# A Minibinder at the Surface of a Phosphohistidine Phosphatase

The surface covered by the binder consisted mostly of loops, in which a few nonpolar side chains lay among aspartates, serines and histidines. It belonged to a phosphohistidine phosphatase from Sphingobacteriaceae, of which the sequence used here may be a single domain.

Target sequence: MAKQLVLVRHGKSDWAASGTADFDRPLNHRGNKNAPEMAERMSKRELIPELLVSSPAKRALTTAKHFAETWNIPKESILKEPSIYEANTNALLAVVNKLDPQYDRVALFGHNPGLTDFLNYLADAHIYNLPTASVVYIDFPFDDWSLVSHHTGSLWLFDYPKNTDPV

Starting minibinder, 64 residues: MSRETAREEIREFVRELREDVRANPGSRRYSPAVVEAYRELNASLDRSTRRLLARLVAEVSRER

Folding the sequences together gives this model.
Amino acid sequence: MAKQLVLVRHGKSDWAASGTADFDRPLNHRGNKNAPEMAERMSKRELIPELLVSSPAKRALTTAKHFAETWNIPKESILKEPSIYEANTNALLAVVNKLDPQYDRVALFGHNPGLTDFLNYLADAHIYNLPTASVVYIDFPFDDWSLVSHHTGSLWLFDYPKNTDPV
Amino acid sequence: MSRETAREEIREFVRELREDVRANPGSRRYSPAVVEAYRELNASLDRSTRRLLARLVAEVSRER
Repeated sequence: MAKQLVLVRHGKSDWAASGTADFDRPLNHRGNKNAPEMAERMSKRELIPELLVSSPAKRALTTAKHFAETWNIPKESILKEPSIYEANTNALLAVVNKLDPQYDRVALFGHNPGLTDFLNYLADAHIYNLPTASVVYIDFPFDDWSLVSHHTGSLWLFDYPKNTDPV
Repeated sequence: MSRETAREEIREFVRELREDVRANPGSRRYSPAVVEAYRELNASLDRSTRRLLARLVAEVSRER
């Protein structure tokens, strides 16, 4: 079966109090609001992933938990993958190449600039920036995640919170 | 790489890919050797020829 990779940049984060490590920075109010709204948009389009894989950093994992809750996916089933935290393209590619082929639609929750660079590496999309809480769907024509590589994907859907806000 | 040379290499790879499928019935993963050959070939191709390779790989995947 064809594969679809979903990339989600974490929701907007708060300023950490003095002494809070970057890893522990929480989502702000807007981030906590946008995450479930974006998940609901994908649910209405019947685009729910089978597996959620997240950076363990607080802002990414909290975003993934919002999506899981909205999608009625057990939060305990979210795979925490430390190599996604501050990952470059090579690290993200390694995660994708090892995905179990039984899953046809998998979401990665992560960070910029790594996610933006990875999208452009996979799909030649020429996207300058994935806004916080962006959701991207990338199609691959093959049935094995190990074949995912440079320019093998096609950008299928790109959405973000303000894309639906009229001016 | 010339377009004709690229097409010859793609045909050769697709034969190898089909042999891997026949040798590993029921598997949803290609062998590591096939995966490596795909990555090397794909990296050597221009965009339009990569699209051709991807379509042929998808065809083999559907034949499983």

In the starting design, the binder's loop of Arg28, Arg29 and Tyr30 lay against Pro101, Asp144 and Leu147 of the target. Helix 2 covered the target from Ser146 to His150, while helix 3 met its Asp124 and the stretch of Pro141, Phe142 and Asp143. All structures and binding outcomes described here were computed, and none was measured.

## Helix 3 and the binder's loop

The first variant combined Arg50 to Ser with Ala58 to Asn, and it ranked about level with the starting design, which was retained. In helix 3, Ser50 settled against the target's His151, which the arginine had only grazed, and Asn58 met the target's Pro141 as the alanine had. Small gains elsewhere may have been offset by losses, including the hydrogen bond from the binder's Ser61 to the target's Asp143.

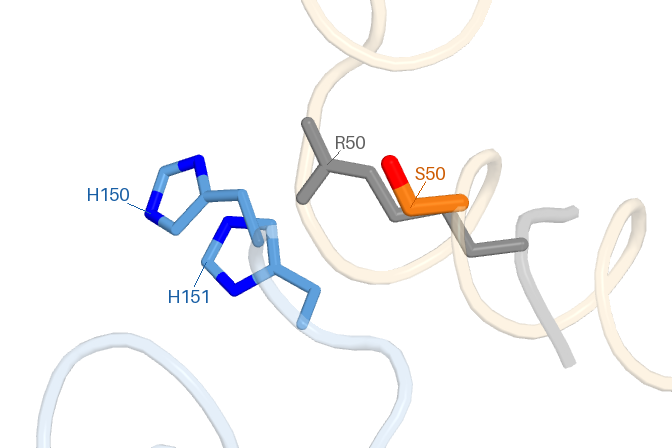
Arg50 to Ser beside His150 and His151, with the old side chain in gray, the new one in orange and the target's residues in blue. Dashes in these pictures mark polar contacts in a single prediction; the text follows the consensus of the predictions, so the two can differ.

Arg28 to Lys together with Arg29 to Val was predicted to weaken binding. Both loop arginines had rested on the target's Pro101 and hydrogen-bonded to its backbone, and Arg28 had formed a salt bridge with its Asp104. The variant could not be placed reliably, so the loss of these interactions could only be inferred.

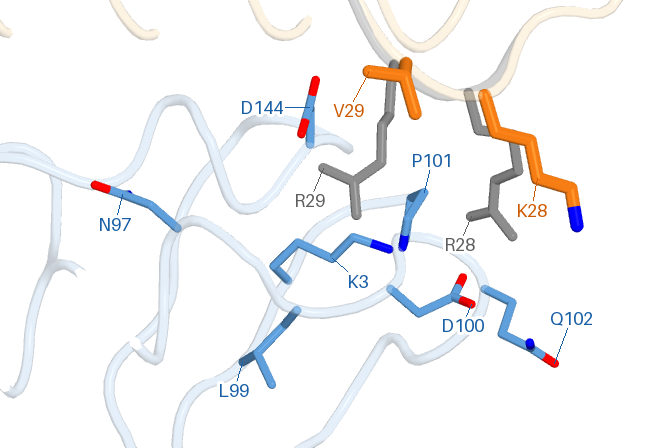
Arg28 to Lys and Arg29 to Val, laid onto the earlier design's pose near the target's Lys3, Leu99, Pro101 and Asp144.

Pairing Arg29 to Glu with Ala58 to Gly also ranked lower than the starting design, again without a dependable pose. A glutamate near the target's Asp100 and Asp144 might have been repelled, while glycine removed the methyl group that had touched its Pro141. This variant did not separate the effects.

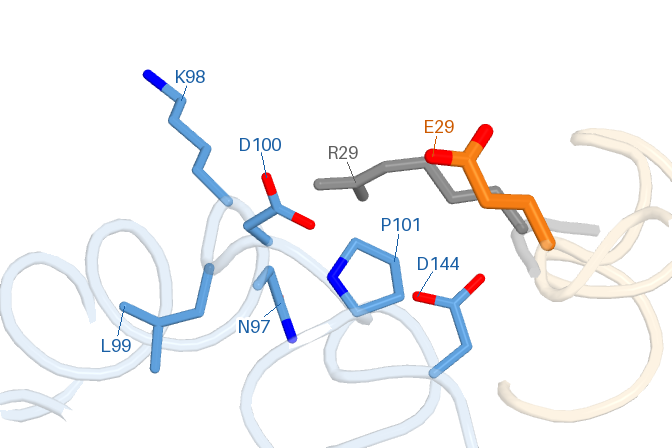
Arg29 to Glu, with the target's Leu99, Asp100, Pro101 and Asp144.

## Helices 2 and 3 around the target's Phe142

Tyr38 to Phe was predicted to strengthen binding, and this variant became the best design so far. The tyrosine, in helix 2, had lain against the target's Leu147; phenylalanine kept that contact and added the target's Thr152. Since only a hydroxyl was removed, the site probably suited a wholly nonpolar ring, which costs less to withdraw from water.

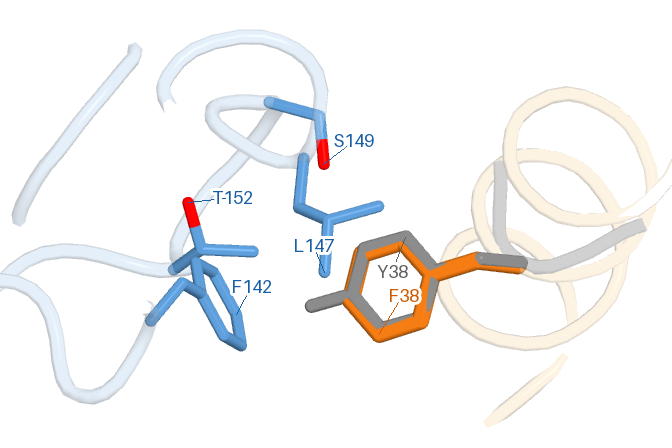
Tyr38 to Phe among the target's Phe142, Leu147, Ser149 and Thr152.

When Ala54 to Leu and Ser61 to Met were added, predicted binding was far stronger, and both mutations were carried forward. Ala54 had scarcely reached the target's Pro141, whereas leucine lay against both Pro141 and Thr152. Further along helix 3, Met61 gave up the serine's hydrogen bond to the target's Asp143 but stayed beside that residue and extended to Phe142. The binder's Arg50 also exchanged a hydrogen bond with the target's His151 for packing. Greater burial of nonpolar surface was the likely benefit, although neither mutation could be credited alone.

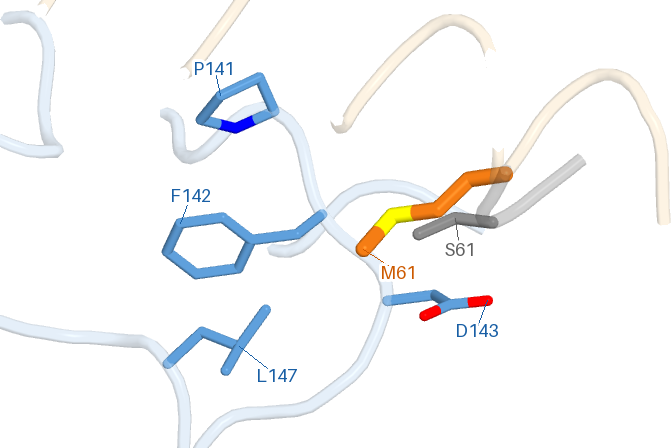
Ser61 to Met, with the target's Pro141, Phe142, Asp143 and Leu147.

Met61 to Gln left predicted binding essentially unchanged, and methionine was kept. Glutamine lost the contact with the target's Phe142 but hydrogen-bonded to the side chain and backbone of its Asp143, while the binder's Arg28 regained its salt bridge. Polar bonding apparently could substitute for nonpolar contact at this border between an aromatic and an acidic residue.

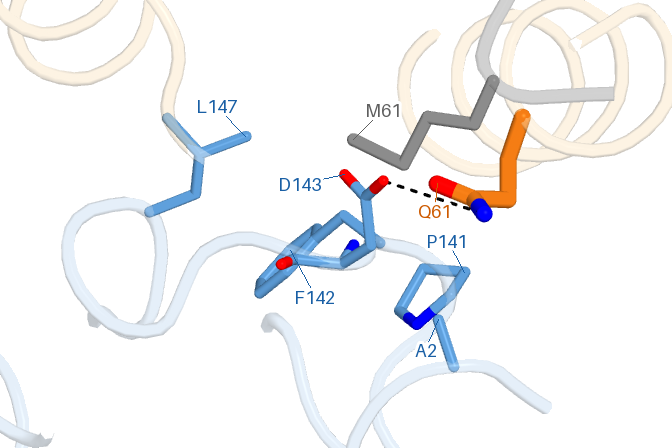
Met61 to Gln near the target's Ala2, Pro141, Phe142 and Asp143.

Asn42 to Thr, in helix 2, was strongly disfavored by the calculation. The asparagine had hydrogen-bonded to the target's Ser149 and to the backbone of its His150, whereas threonine merely leaned on its Thr152. The shorter, branched side chain presumably could not reach the amide's partners.

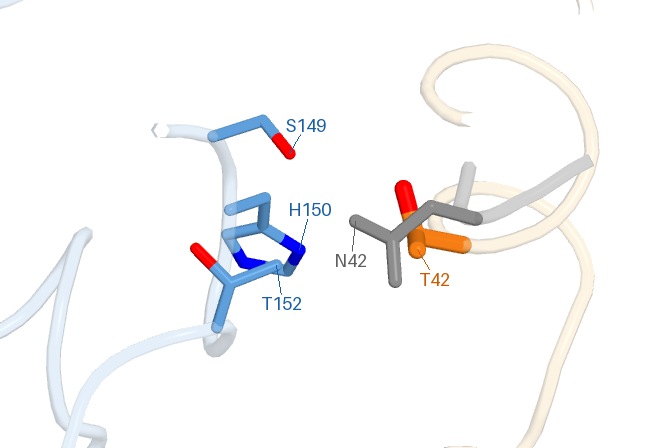
Asn42 to Thr beside the target's Ser149, His150 and Thr152.

Phe38 to Leu ranked far lower than the best design so far. Leucine still touched the target's Leu147 and gained Phe142, but lost Thr152, and the backbone hydrogen bond from the binder's Tyr30 to the target's Asp144 disappeared. This suggested that the position needed the size and flat shape of a ring as well as nonpolar character.

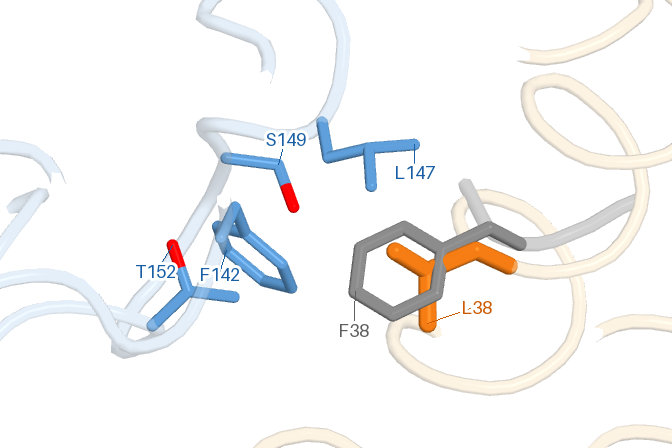
Phe38 to Leu among the target's Phe142, Leu147, Ser149 and Thr152.

With Leu54 to Lys, predicted binding was much weaker. Lysine preserved the contacts with the target's Pro141 and Thr152, and even added hydrogen bonds to its Ser154 and the backbone of its Gly153. These probably did not repay the cost of bringing a charge onto a largely nonpolar patch. The binder's Tyr30 also shifted its hydrogen bonding from the target's Asp144 to Asp143.

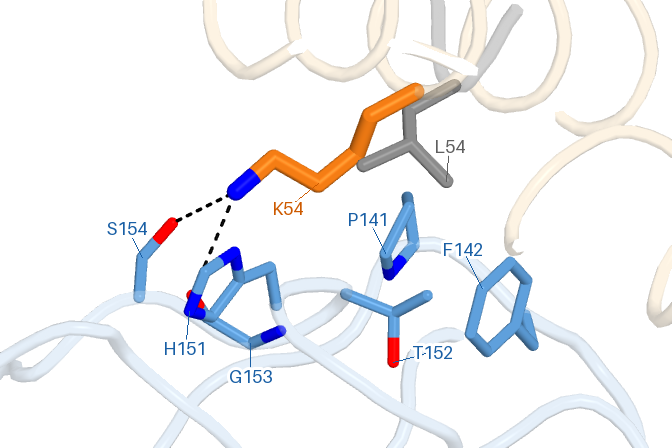
Leu54 to Lys, with the target's Pro141, Thr152, Gly153 and Ser154.

## The contact face and its neighboring positions

Ala33 to Ser ranked higher and was incorporated into the best design so far. Neither residue, in helix 2, made a lasting contact with the target, although the binder's Met61 now also reached the target's Pro141. A subtle change in how the binder sat was possible, but the contacts offered no direct explanation.

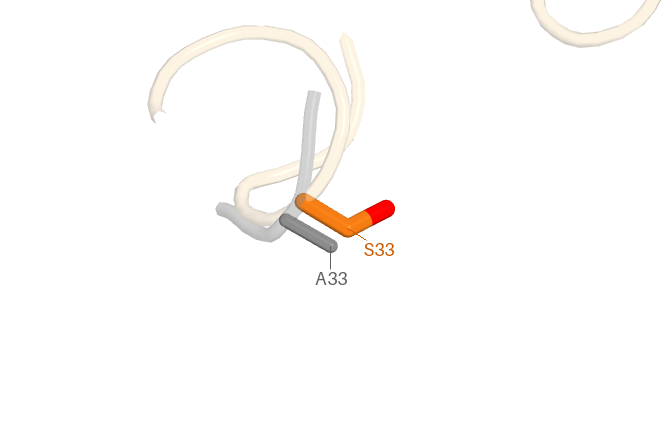
Ala33 to Ser, with no target residue close enough to be drawn.

The combination of Leu56 to Arg and Val57 to Ile was far inferior by the score. Position 56 had no stable contact with the target in either form, and Ile57 lay on the target's Phe142 as valine had. Nearby, however, the binder's Ala58 lost the target's Pro141, and its Met61 lost the target's Ala2 and Pro141, as though helix 3 had been displaced.

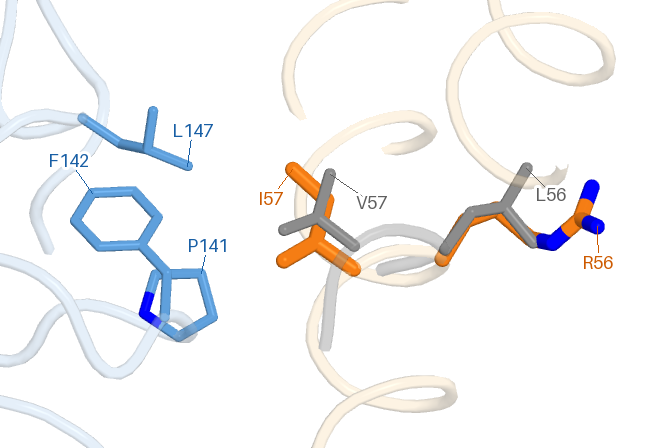
Leu56 to Arg and Val57 to Ile, with the target's Pro141, Phe142 and Leu147.

Arg29 to Tyr with Phe38 to Asp was predicted to weaken binding greatly, and no trustworthy pose emerged. Arg29 had rested on the target's Pro101, and Phe38 on its Leu147 and Thr152. Replacing the ring with a small charged group was a plausible cause, though the loop mutation may have contributed.

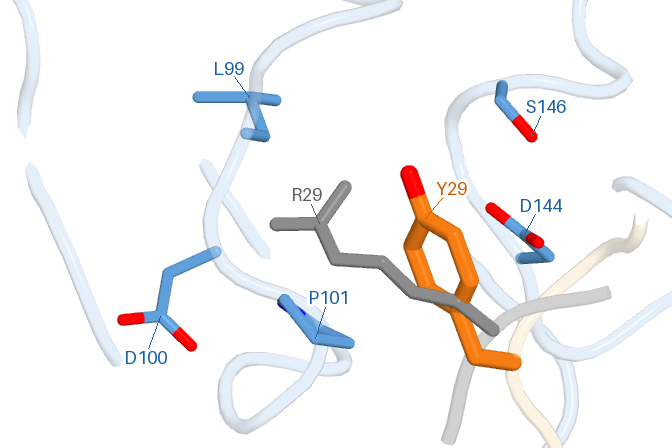
Arg29 to Tyr, laid onto the earlier design's pose near the target's Leu99, Pro101 and Asp144.

Val57 to Ile alone ranked far lower, showing that the earlier decline did not require Arg56. Contact with the target's Phe142 persisted, but the binder's Ala58 and Met61 lost the same partners as before. The site seemed too tight for an additional methylene group.

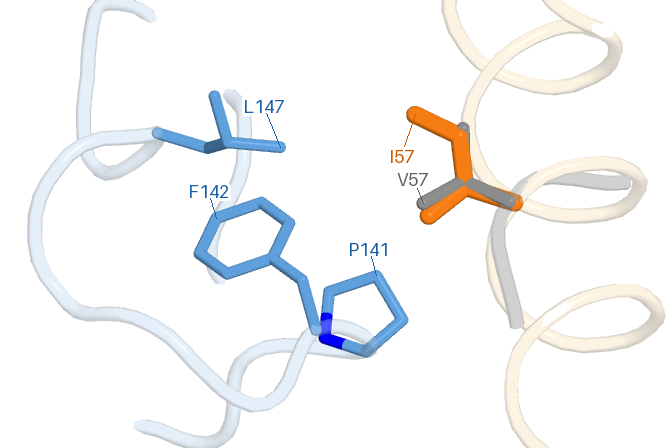
Val57 to Ile beside the target's Pro141, Phe142 and Leu147.

## Helix 1 and the length of helix 3

Glu16 to Leu made no appreciable difference to predicted binding and was not adopted. This position in helix 1 engaged no target residue steadily, whether charged or nonpolar.

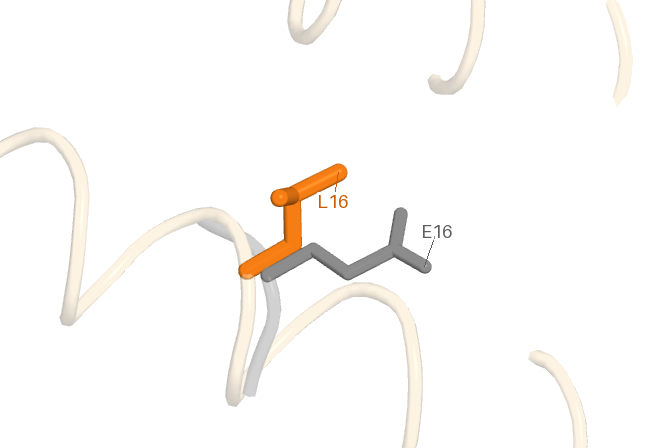
Glu16 to Leu, with no target residue near enough to show.

Glu63 to Gln was disfavored by the calculation. Neither side chain held a contact with the target, so the interface did not explain the result. Removing the negative charge may have disturbed interactions within the arginine-rich binder.

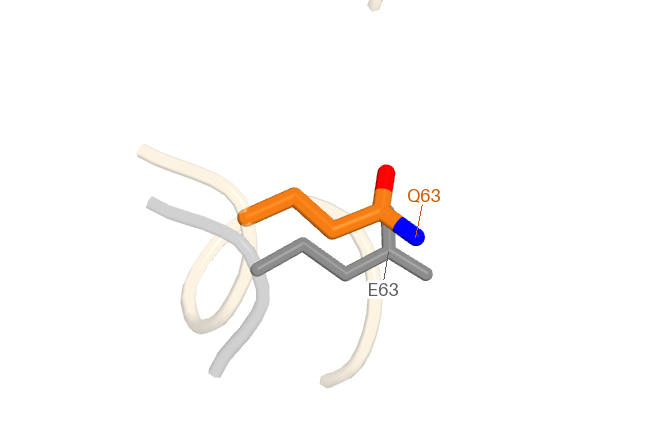
Glu63 to Gln, with no target residue within drawing range.

For Arg3 to Asp combined with Val57 to Ile, predicted binding was much weaker. Position 3, in helix 1, had no regular partner on the target before or after. Ile57 remained on the target's Phe142, and the binder's Ala58 and Met61 again withdrew from the target's Pro141. Given its effect in isolation, the isoleucine was probably sufficient to account for the decline.

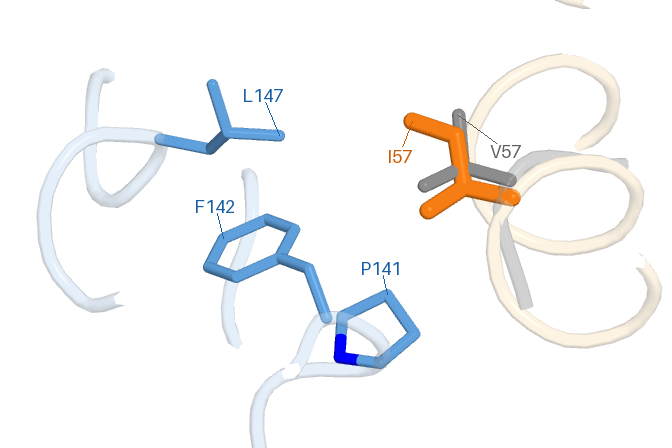
Val57 to Ile, with Pro141, Phe142 and Leu147 of the target.

Thr49 to Gln was far inferior by the score. Neither residue at this helix 3 position touched the target consistently, and the contacts left this large effect unexplained.

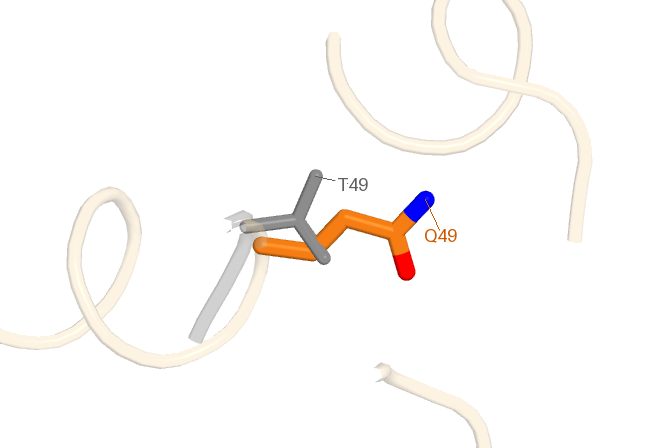
Thr49 to Gln, with no target residue close enough to appear.

Ala58 to Gly ranked about the same as the best design so far, and alanine stayed. Glycine only brushed the target's Pro141, against which the methyl group had rested. That contact therefore seemed to contribute little, which also pointed to Glu29 as the likelier liability when the two mutations were paired in the starting design.

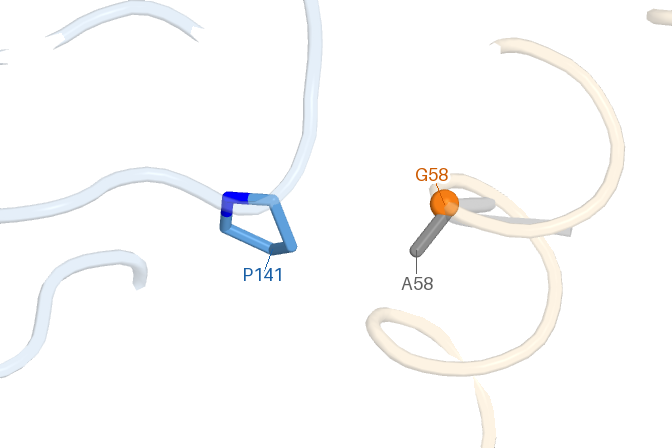
Ala58 to Gly beside the target's Pro141.

Arg64 to Val, at the binder's C-terminus, was predicted to weaken binding sharply. The arginine had lain along the target's Asp143 and formed a salt bridge with it, whereas valine made no persistent contact. The binder's Tyr30 also shifted its hydrogen bond from the side chain of that aspartate to its backbone. Loss of the charge pair was the simplest interpretation.

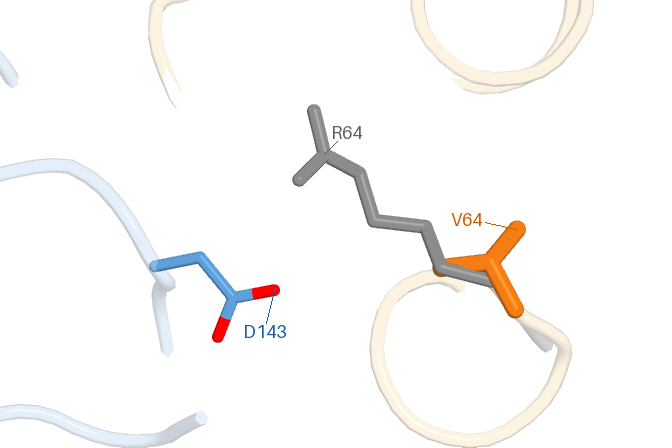
Arg64 to Val beside the target's Asp143.

## The interface as a whole

The best design overall carried Ala33 to Ser, Tyr38 to Phe, Ala54 to Leu and Ser61 to Met. It ranked far higher than the starting design, and its interface was predicted with confidence.

Final sequence: MSRETAREEIREFVRELREDVRANPGSRRYSPSVVEAFRELNASLDRSTRRLLLRLVAEVMRER

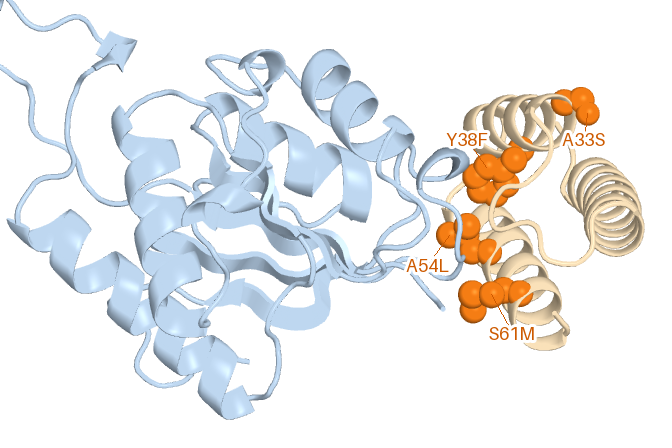
The whole final complex, with the target in pale blue, the binder in pale orange and the side chains that differ from the start as orange spheres.

The predictions favored closely fitted nonpolar side chains over the target's Pro141, Phe142, Leu147 and Thr152. On the binder, this meant phenylalanine rather than tyrosine or leucine at 38, leucine rather than lysine at 54, and valine rather than the larger isoleucine at 57. Position 61 accepted a long side chain, either methionine or glutamine, and position 58 tolerated glycine.

Around this center, the calculation favored specific polar partners: the binder's Asn42 for the backbone of the target's His150, and its Arg64 for the target's Asp143. Every variant that replaced the binder's Arg29 ranked lower, although each carried a second mutation. Away from direct contact, the predictions preferred serine at binder position 33 and disfavored glutamine in place of Thr49 or Glu63, so positions outside the interface could not be assumed free to change.